# An antibody Fv against a Fusarium N-terminal domain protein

The binder covers a mostly helical surface, with some adjoining loop, on a fungal N-terminal domain-containing protein from Fusarium. This surface mixes hydrophobic side chains with polar and charged ones.

Target sequence: MAEALSVASSVIAVVDLSAKVFSLCLQYSREVNNAKDDIEGLRKEVAAFQNTTKELGALIYGPRGRELKASQHLVSAIEDGHSTLEKLEQRLRPSTGRKAMSRFGMRALKWPFESKEVKGTIDDLERCRGTISLALNIDQT

Starting Fv: VH: QVQLKQSGPGLVQPSQSLSITCTVSGFSHTYYLVHWVRQSPGKGLEWLGLILTGIVENYSPAFISRLSISEDNSKSQVFFKMNSLQADDTAIYFCARGYYKRRGTLEEYWGQGTSVTVSS VL: DIVMTQSQKFMSTTVGDRVSITCKASQNINSNLAWYQQKPGQSPKLLIYSASTRYTGVPDRFTGSGSGTDFTLTISNMQSEDLADYFCQQSYRPNLLTFGGGTKLEIK

The two are predicted to dock like this:
Amino acid sequence: MAEALSVASSVIAVVDLSAKVFSLCLQYSREVNNAKDDIEGLRKEVAAFQNTTKELGALIYGPRGRELKASQHLVSAIEDGHSTLEKLEQRLRPSTGRKAMSRFGMRALKWPFESKEVKGTIDDLERCRGTISLALNIDQT
Amino acid sequence: QVQLKQSGPGLVQPSQSLSITCTVSGFSHTYYLVHWVRQSPGKGLEWLGLILTGIVENYSPAFISRLSISEDNSKSQVFFKMNSLQADDTAIYFCARGYYKRRGTLEEYWGQGTSVTVSS
Amino acid sequence: DIVMTQSQKFMSTTVGDRVSITCKASQNINSNLAWYQQKPGQSPKLLIYSASTRYTGVPDRFTGSGSGTDFTLTISNMQSEDLADYFCQQSYRPNLLTFGGGTKLEIK
Repeated sequence: MAEALSVASSVIAVVDLSAKVFSLCLQYSREVNNAKDDIEGLRKEVAAFQNTTKELGALIYGPRGRELKASQHLVSAIEDGHSTLEKLEQRLRPSTGRKAMSRFGMRALKWPFESKEVKGTIDDLERCRGTISLALNIDQT
Repeated sequence: QVQLKQSGPGLVQPSQSLSITCTVSGFSHTYYLVHWVRQSPGKGLEWLGLILTGIVENYSPAFISRLSISEDNSKSQVFFKMNSLQADDTAIYFCARGYYKRRGTLEEYWGQGTSVTVSS
Repeated sequence: DIVMTQSQKFMSTTVGDRVSITCKASQNINSNLAWYQQKPGQSPKLLIYSASTRYTGVPDRFTGSGSGTDFTLTISNMQSEDLADYFCQQSYRPNLLTFGGGTKLEIK
């Protein structure tokens, strides 16, 4: 069984990467007119995922951290969430997303996802968040 | 080229407070871990506490009554303050950015150290 | 607290030797152990984390081994720049880190 402490650095990376992905989603919501619902849905789930991983970070590094035990389910959820966020960040980068020229000669952002892709990604993050939330509730004994 | 630069006094009188600023540069992370560690000839390396910026602070039980760690994330600065210094608090004080894991890659960085002497 | 013990305070060696530094934890810490190198007037440098994983840029002659309570840092083919203090550190409790007392490598 992996200890929660063996994944502690991954949690920090996930919290920070969630902030980056959230900021990218916010930029797309301002600059892109199509896909508003998909952009908002993803942004909301990334925020929820970040909040849950912040709670995990506070538990791991806080005074009660020595009582936390990590399961393989928790380790997998953190790794899967991290991988999902990395893929999101890569595809949402302005350098990747700017595929068409504006009338001012600058490349315009274009939303890179189909709705099925967005829903699948949200579902993946929700599943990971649910596993992390369950681990947090068990440790609150 | 991540750097942690420490500032603060080198000479402190007994019963006074020690304040050290750790300034982090060379990366664009909002959330990161900073540990504080001191080193003395008689005690070696001692962990003092940590801050996970914007999330939590935690302290060694031996120091919790007189140590505070805080931050100003807008300036990428972490602050260390320890009260009621005595002679056996003479040590080199370090800030260190804890592990930041990126799919199998860990990063760790140390400040240059702040040599603190407590004398009468 | 998890007590980390390095029973050898000093070790004599020569360039080209193979040196093994030991560290014992007071309880099972799985593989949550790091090794640091420190030269006079410098900050500690991470060599090994997770008991056996070399940090970026660390030469292959540094090898970490062990799990549970007994850990070893091995330096093969000692170089003059490897003369330093070496510390183990547990992260089994990342909210309460503890260090070994250190092992100083000296020239014979």

Numbering runs sequentially along each chain, without an antibody numbering scheme. Every structure and binding outcome here comes from computation, not experiment. Each mutant is built from the best design so far, called the baseline, and compared with it.

## The helical face and its edge

What happens with heavy-chain L33W/I55L, which enlarges a CDR-H1 side chain and reshapes one in CDR-H2?

The result is a large predicted loss. In the baseline, heavy-chain L33 rests against target I12 and Y61, and heavy-chain I55 against target K54 and A58. The mutant cannot be placed reliably on the target, so its contacts are unknown. Tryptophan may be too bulky for the space leucine fills, but neither edit is tested alone. Both are dropped.

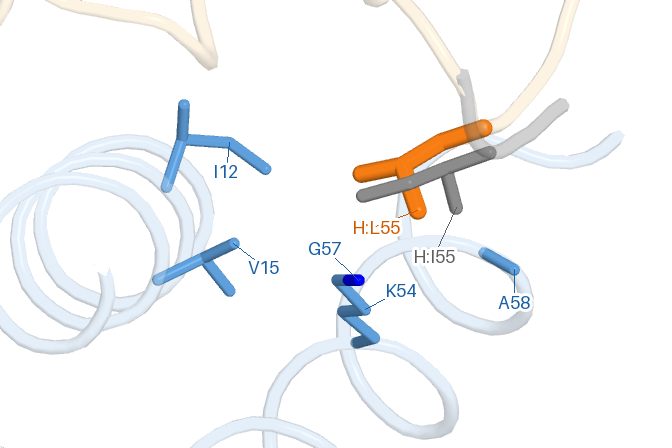
Heavy-chain I55L is shown with the old side chain in gray, the new one in orange, and target I12, V15, K54, G57 and A58 in blue. Only one of the repeated predictions is pictured each time, with dashes for its possible hydrogen bonds; a bond that most other predictions lack is treated as absent in the text.

How does light-chain S91D, which puts an acid in CDR-L3, fare?

It gives a predicted gain and becomes the baseline. Serine only grazes target L5, whereas aspartate settles against it. The longer side chain may close a small gap, although a carboxylate is no natural partner for leucine, and no salt bridge appears that would explain a role for the charge.

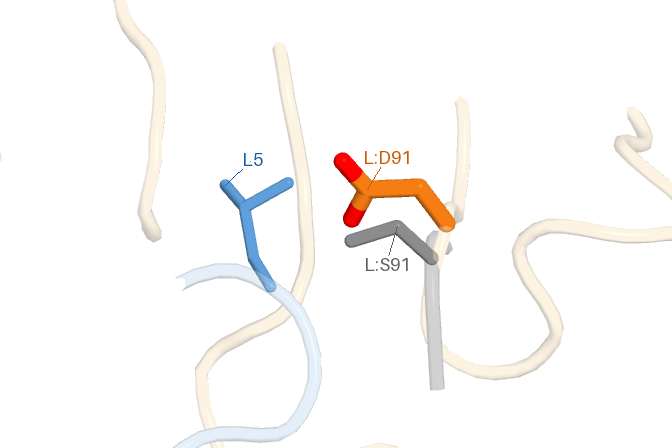
Light-chain S91D is shown beside target L5.

## CDR-H1 and CDR-H3

What does removing a hydroxyl from CDR-H1 with heavy-chain Y31F do?

The prediction is essentially unchanged, and the baseline stays. Like tyrosine, phenylalanine lies against target V15, D16, A19 and K54 and makes a backbone hydrogen bond to D16, but the hydrogen bond to K54 is gone. Elsewhere, heavy-chain R102 meets target H82, and heavy-chain R103 loses its hydrogen bond to the backbone of target E79. The hydroxyl seems dispensable, perhaps because water can satisfy the lysine equally well.

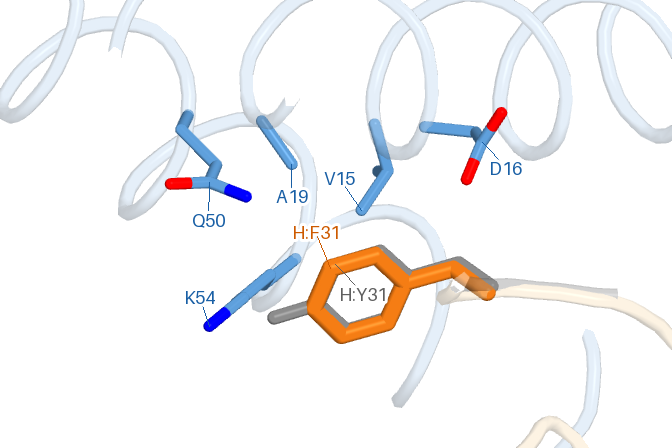
Heavy-chain Y31F is shown with target V15, D16, A19, Q50 and K54.

How does the calculation respond to heavy-chain R103Q, which takes a positive charge from CDR-H3?

It finds little difference, so the edit is left behind. Arginine hydrogen-bonds to the backbone of target E79, while glutamine finds no lasting partner. The hydrogen bond from heavy-chain H29 to target K20 also goes, and light-chain P94 gains contact with target I60. The bond to E79 appears to contribute little.

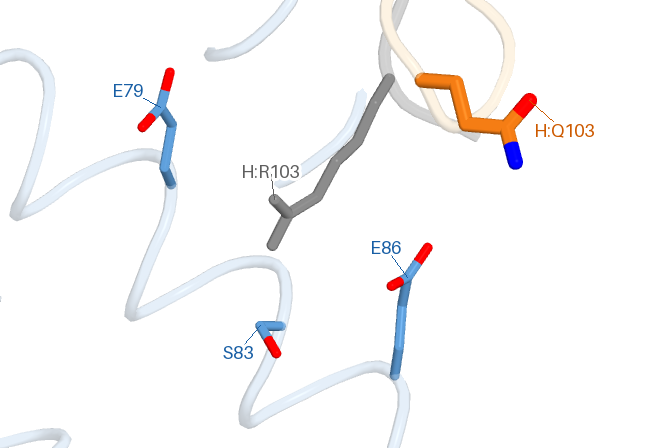
Heavy-chain R103Q is shown with target E79, S83 and E86.

What follows when heavy-chain Y31S replaces the aromatic side chain with a small polar one?

This mutant is disfavored by the calculation, and tyrosine stays. Serine only brushes target V15 and D16, giving up the contacts with A19 and K54 and the hydrogen bonds at this position. The changes elsewhere match those of the neutral heavy-chain R103Q mutant, so they are unlikely to be the cause. Since phenylalanine is tolerated, the ring is probably what counts, spreading a broad surface across the target's helices.

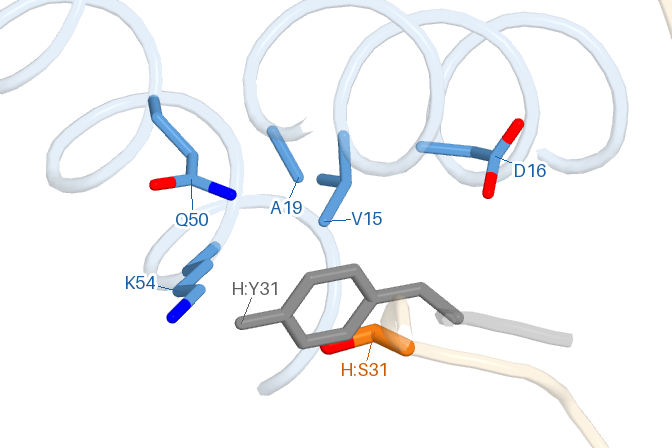
Heavy-chain Y31S is shown with target V15, D16, A19, Q50 and K54.

## The rim and CDR-H2

What is the effect of light-chain S31T, which adds a methyl group in CDR-L1?

There is no appreciable predicted change, and the baseline holds. Serine has only a glancing contact with target E3, and threonine has no persistent contact at all. A position this peripheral probably has little to lose.

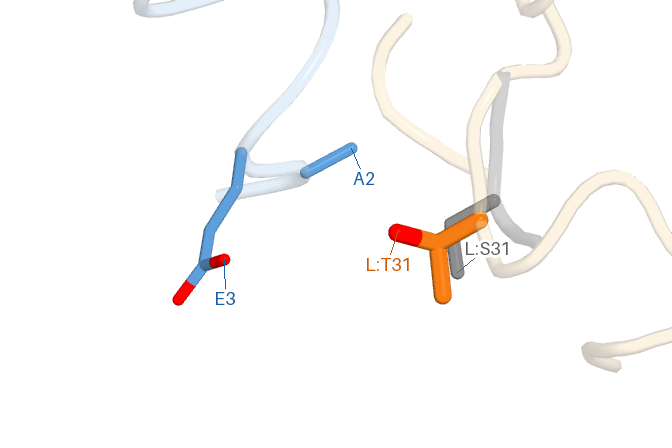
Light-chain S31T is shown near target A2 and E3.

Where does heavy-chain I55V, which shortens a CDR-H2 side chain, leave the design?

It comes out about level with the baseline and is not adopted. Valine covers target K54 and A58 as isoleucine does, suggesting that the extra carbon is unnecessary. Heavy-chain R102 gains contact with target H82 and a salt bridge with target E86, while heavy-chain R103 lets go of target E79, with no net predicted benefit.

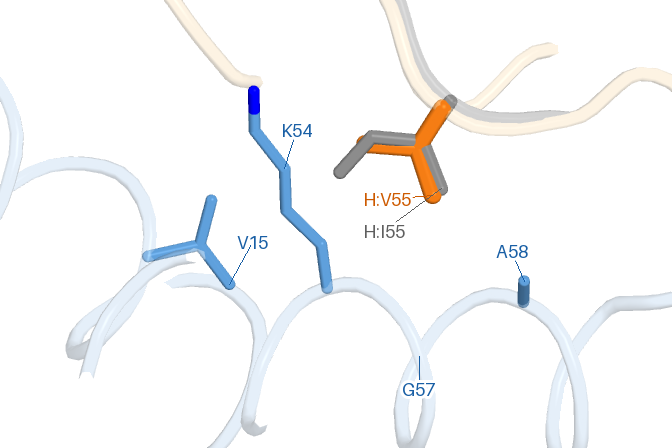
Heavy-chain I55V is shown with target V15, K54, G57 and A58.

What comes of heavy-chain L50P/light-chain S31T, pairing edits in CDR-H2 and CDR-L1?

The calculation strongly disfavors the pair, and neither edit is kept. In the baseline, heavy-chain L50 leans on target Y61 and light-chain S31 skims target E3, but the mutant has no dependable binding arrangement. Because the light-chain edit is neutral alone, proline is the likely cause. It restricts the backbone and lacks an amide hydrogen, so it could distort this part of CDR-H2 as well as remove leucine's contact.

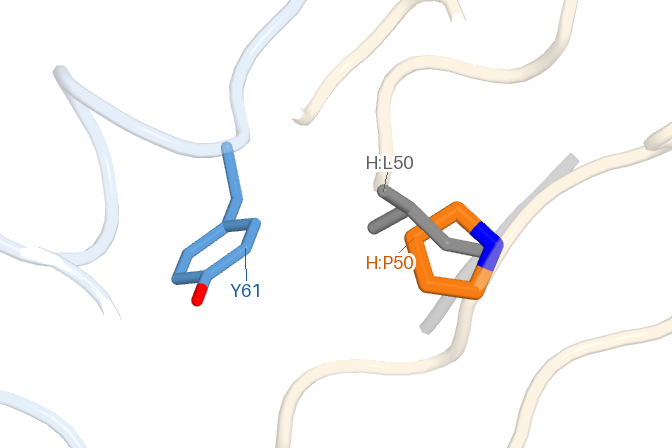
Heavy-chain L50P is shown near target Y61, with the mutant laid onto the baseline's pose.

How does heavy-chain S28Q/light-chain S50A, replacing serines in CDR-H1 and CDR-L2, compare?

The prediction is roughly a tie, so both serines remain. Heavy-chain S28 lightly touches target K20, and glutamine reaches D16 and K20 just as faintly. Light-chain A50 gives up serine's marginal contact with target L5. Light-chain S31 adds a backbone hydrogen bond to target E3, and light-chain P94 meets target I60. Both edited positions seem too loosely engaged to matter much, though opposing effects could cancel.

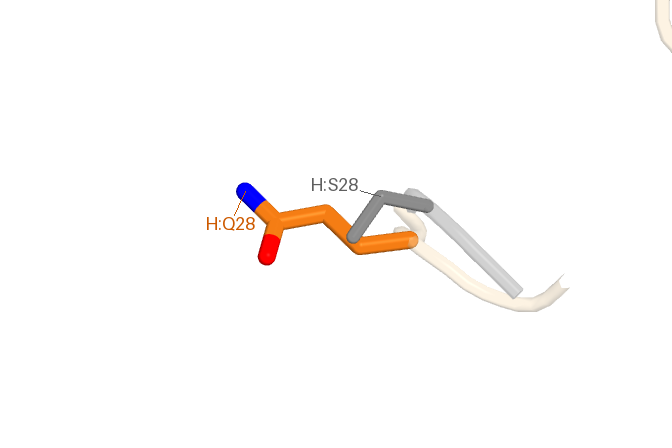
Heavy-chain S28Q is shown with no target residue near enough to be drawn.

## Target Y61 and the loop beyond it

What happens when heavy-chain L33F/light-chain N95I puts a ring in CDR-H1 and a hydrophobic side chain in CDR-L3?

A large predicted loss follows, and the pair is discarded. Heavy-chain F33 keeps target Y61 but loses leucine's contact with I12. Light-chain I95 still meets target Y61 and G65 and adds L5 and R66, but it cannot make asparagine's hydrogen bond to the G62 backbone.

The binder also shifts. Heavy-chain L50, L52 and N58 lose contact with target Y61, G57 and P63, respectively. New contacts from heavy-chain Y31 to target Q50 and from heavy-chain Y100 to target I12 and A13 do not compensate. Crowding at heavy-chain position 33 would fit the tryptophan mutant too, but the lost hydrogen bond is also a plausible cause, and the edits cannot be separated.

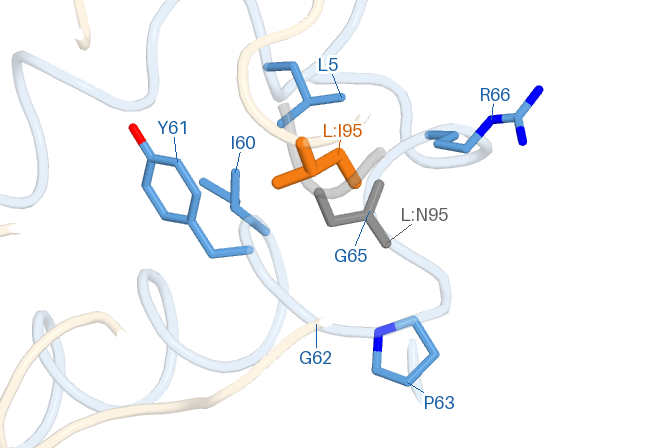
Light-chain N95I is shown with target L5, I60, Y61, G62, P63, G65 and R66.

How does heavy-chain L50I, which exchanges leucine for its isomer, turn out?

It brings a predicted loss, so leucine is retained. Isoleucine still touches target Y61, but heavy-chain N58 loses its hydrogen bond to the backbone of target G62. The bond from heavy-chain R103 to target E79 goes too, as it does in several neutral mutants. Branching closer to the backbone may nudge CDR-H2 out of alignment with the target loop. Together with the proline result, this suggests that leucine's particular shape matters.

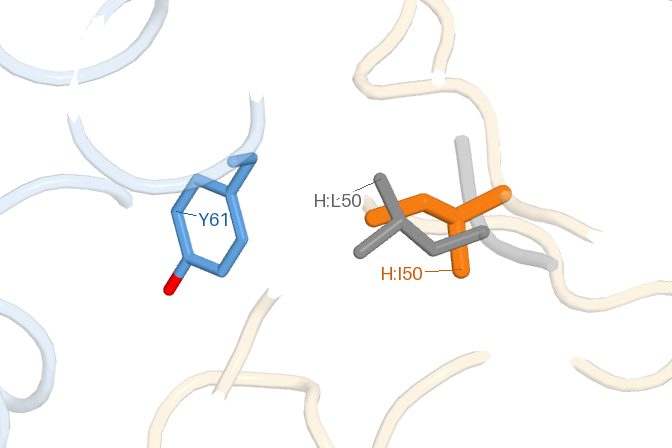
Heavy-chain L50I is shown beside target Y61.

What does light-chain Y92H, a change to a smaller ring in CDR-L3, do?

The calculation has no real preference, and the baseline is unchanged. Tyrosine grazes target A4, while histidine grazes both A4 and E67. Heavy-chain R103 again loses its bond to target E79. Neither ring engages the target closely, which probably explains the tolerance.

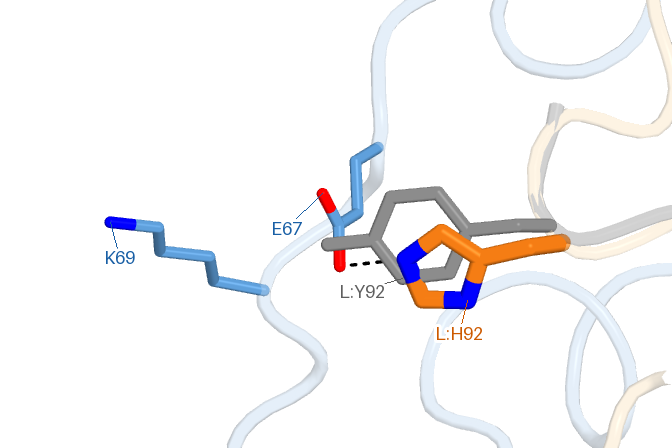
Light-chain Y92H is shown with target E67 and K69.

What is the outcome of heavy-chain N58I, which trades an amide for a hydrocarbon in CDR-H2?

It is heavily disfavored by the calculation and set aside. Asparagine fits against target Y61, G62 and P63 and hydrogen-bonds to the backbone of Y61 and G62. With isoleucine, no trustworthy model of the complex emerges. Exposed backbone at the end of a helix needs polar partners, and isoleucine's inability to serve as one is a likely reason.

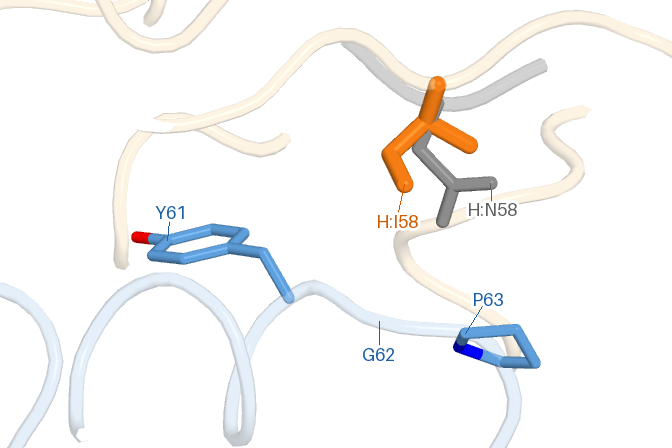
Heavy-chain N58I is shown with target Y61, G62 and P63.

## The surface around target I12

How does heavy-chain L52F/I55V, enlarging one CDR-H2 side chain and trimming another, fare?

The pair is favored by the calculation and joins light-chain S91D in the baseline. Heavy-chain F52 keeps leucine's contacts with target I12, G57 and Y61 and also reaches V15, while heavy-chain V55 still covers target K54 and A58. Since I55V alone is neutral, the predicted gain probably comes from the ring filling hydrophobic space between the helices, perhaps helped by its smaller neighbor.

Light-chain N32 also gains contact with target L5. Heavy-chain R102 forms its salt bridge with target E86 as heavy-chain R103 releases target E79, but that exchange occurs with I55V alone too.

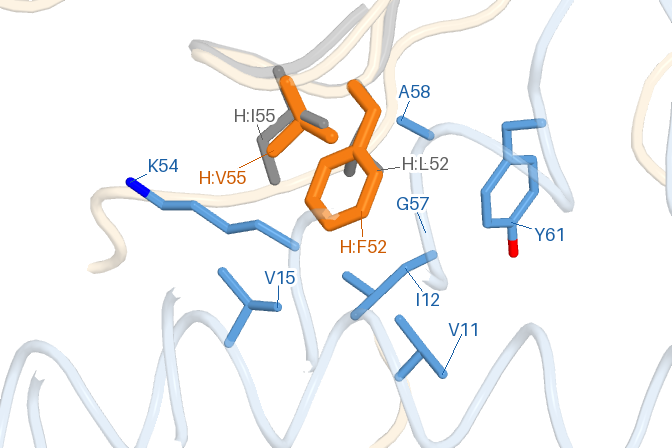
Heavy-chain L52F/I55V is shown with target V11, I12, V15, K54, G57, A58 and Y61.

What results from heavy-chain Y99N, which replaces a CDR-H3 ring with a small amide?

The prediction hardly moves, and tyrosine stays. It rests against target A13, whereas asparagine only skims S9 and I12. The hydrogen bond from heavy-chain H29 to target K20 and the salt bridge from heavy-chain R102 to target E86 also disappear, suggesting that none of these contacts is essential.

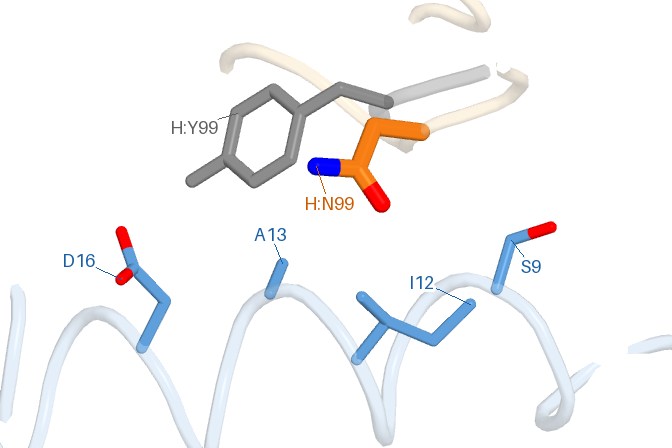
Heavy-chain Y99N is shown with target S9, I12, A13 and D16.

## The interface as a whole

The best design carries heavy-chain L52F/I55V and light-chain S91D. It shows a predicted gain over the start, and its interface is modelled with confidence.

Final Fv: VH: QVQLKQSGPGLVQPSQSLSITCTVSGFSHTYYLVHWVRQSPGKGLEWLGLIFTGVVENYSPAFISRLSISEDNSKSQVFFKMNSLQADDTAIYFCARGYYKRRGTLEEYWGQGTSVTVSS VL: DIVMTQSQKFMSTTVGDRVSITCKASQNINSNLAWYQQKPGQSPKLLIYSASTRYTGVPDRFTGSGSGTDFTLTISNMQSEDLADYFCQQDYRPNLLTFGGGTKLEIK

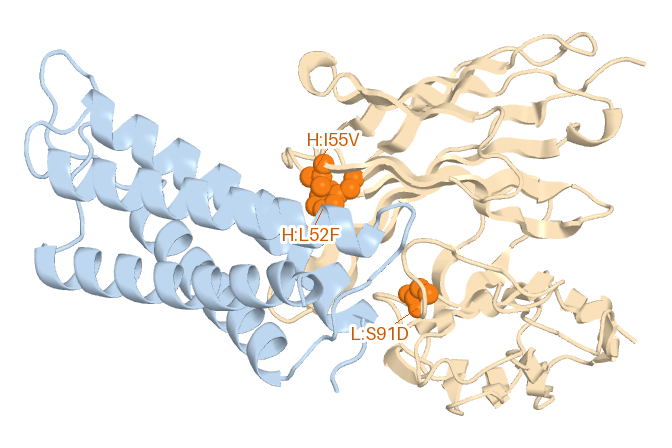
The whole final complex is shown with the target in pale blue, the binder in pale orange, and the side chains that differ from the start as orange spheres.

The predictions favor a closely fitted hydrophobic surface over target I12, V15, G57 and Y61. On the heavy chain, that means phenylalanine at 52, alongside valine at 55, with leucine kept at 33 and 50. They also favor an aromatic ring at heavy-chain 31, either tyrosine or phenylalanine, across target V15, D16, A19 and K54.

At the target backbone around Y61 and G62, the preferred partners are polar: asparagine at heavy-chain 58 and, less certainly, at light-chain 95. Beside target L5, aspartate is favored over serine at light-chain 91. The edits tried at lightly engaged rim positions and in CDR-H3 make little predicted difference.

The calculation argues against proline or isoleucine at heavy-chain 50, serine at heavy-chain 31 and isoleucine at heavy-chain 58. Large rings at heavy-chain 33 and isoleucine at light-chain 95 also look best avoided, although that evidence comes only from paired edits.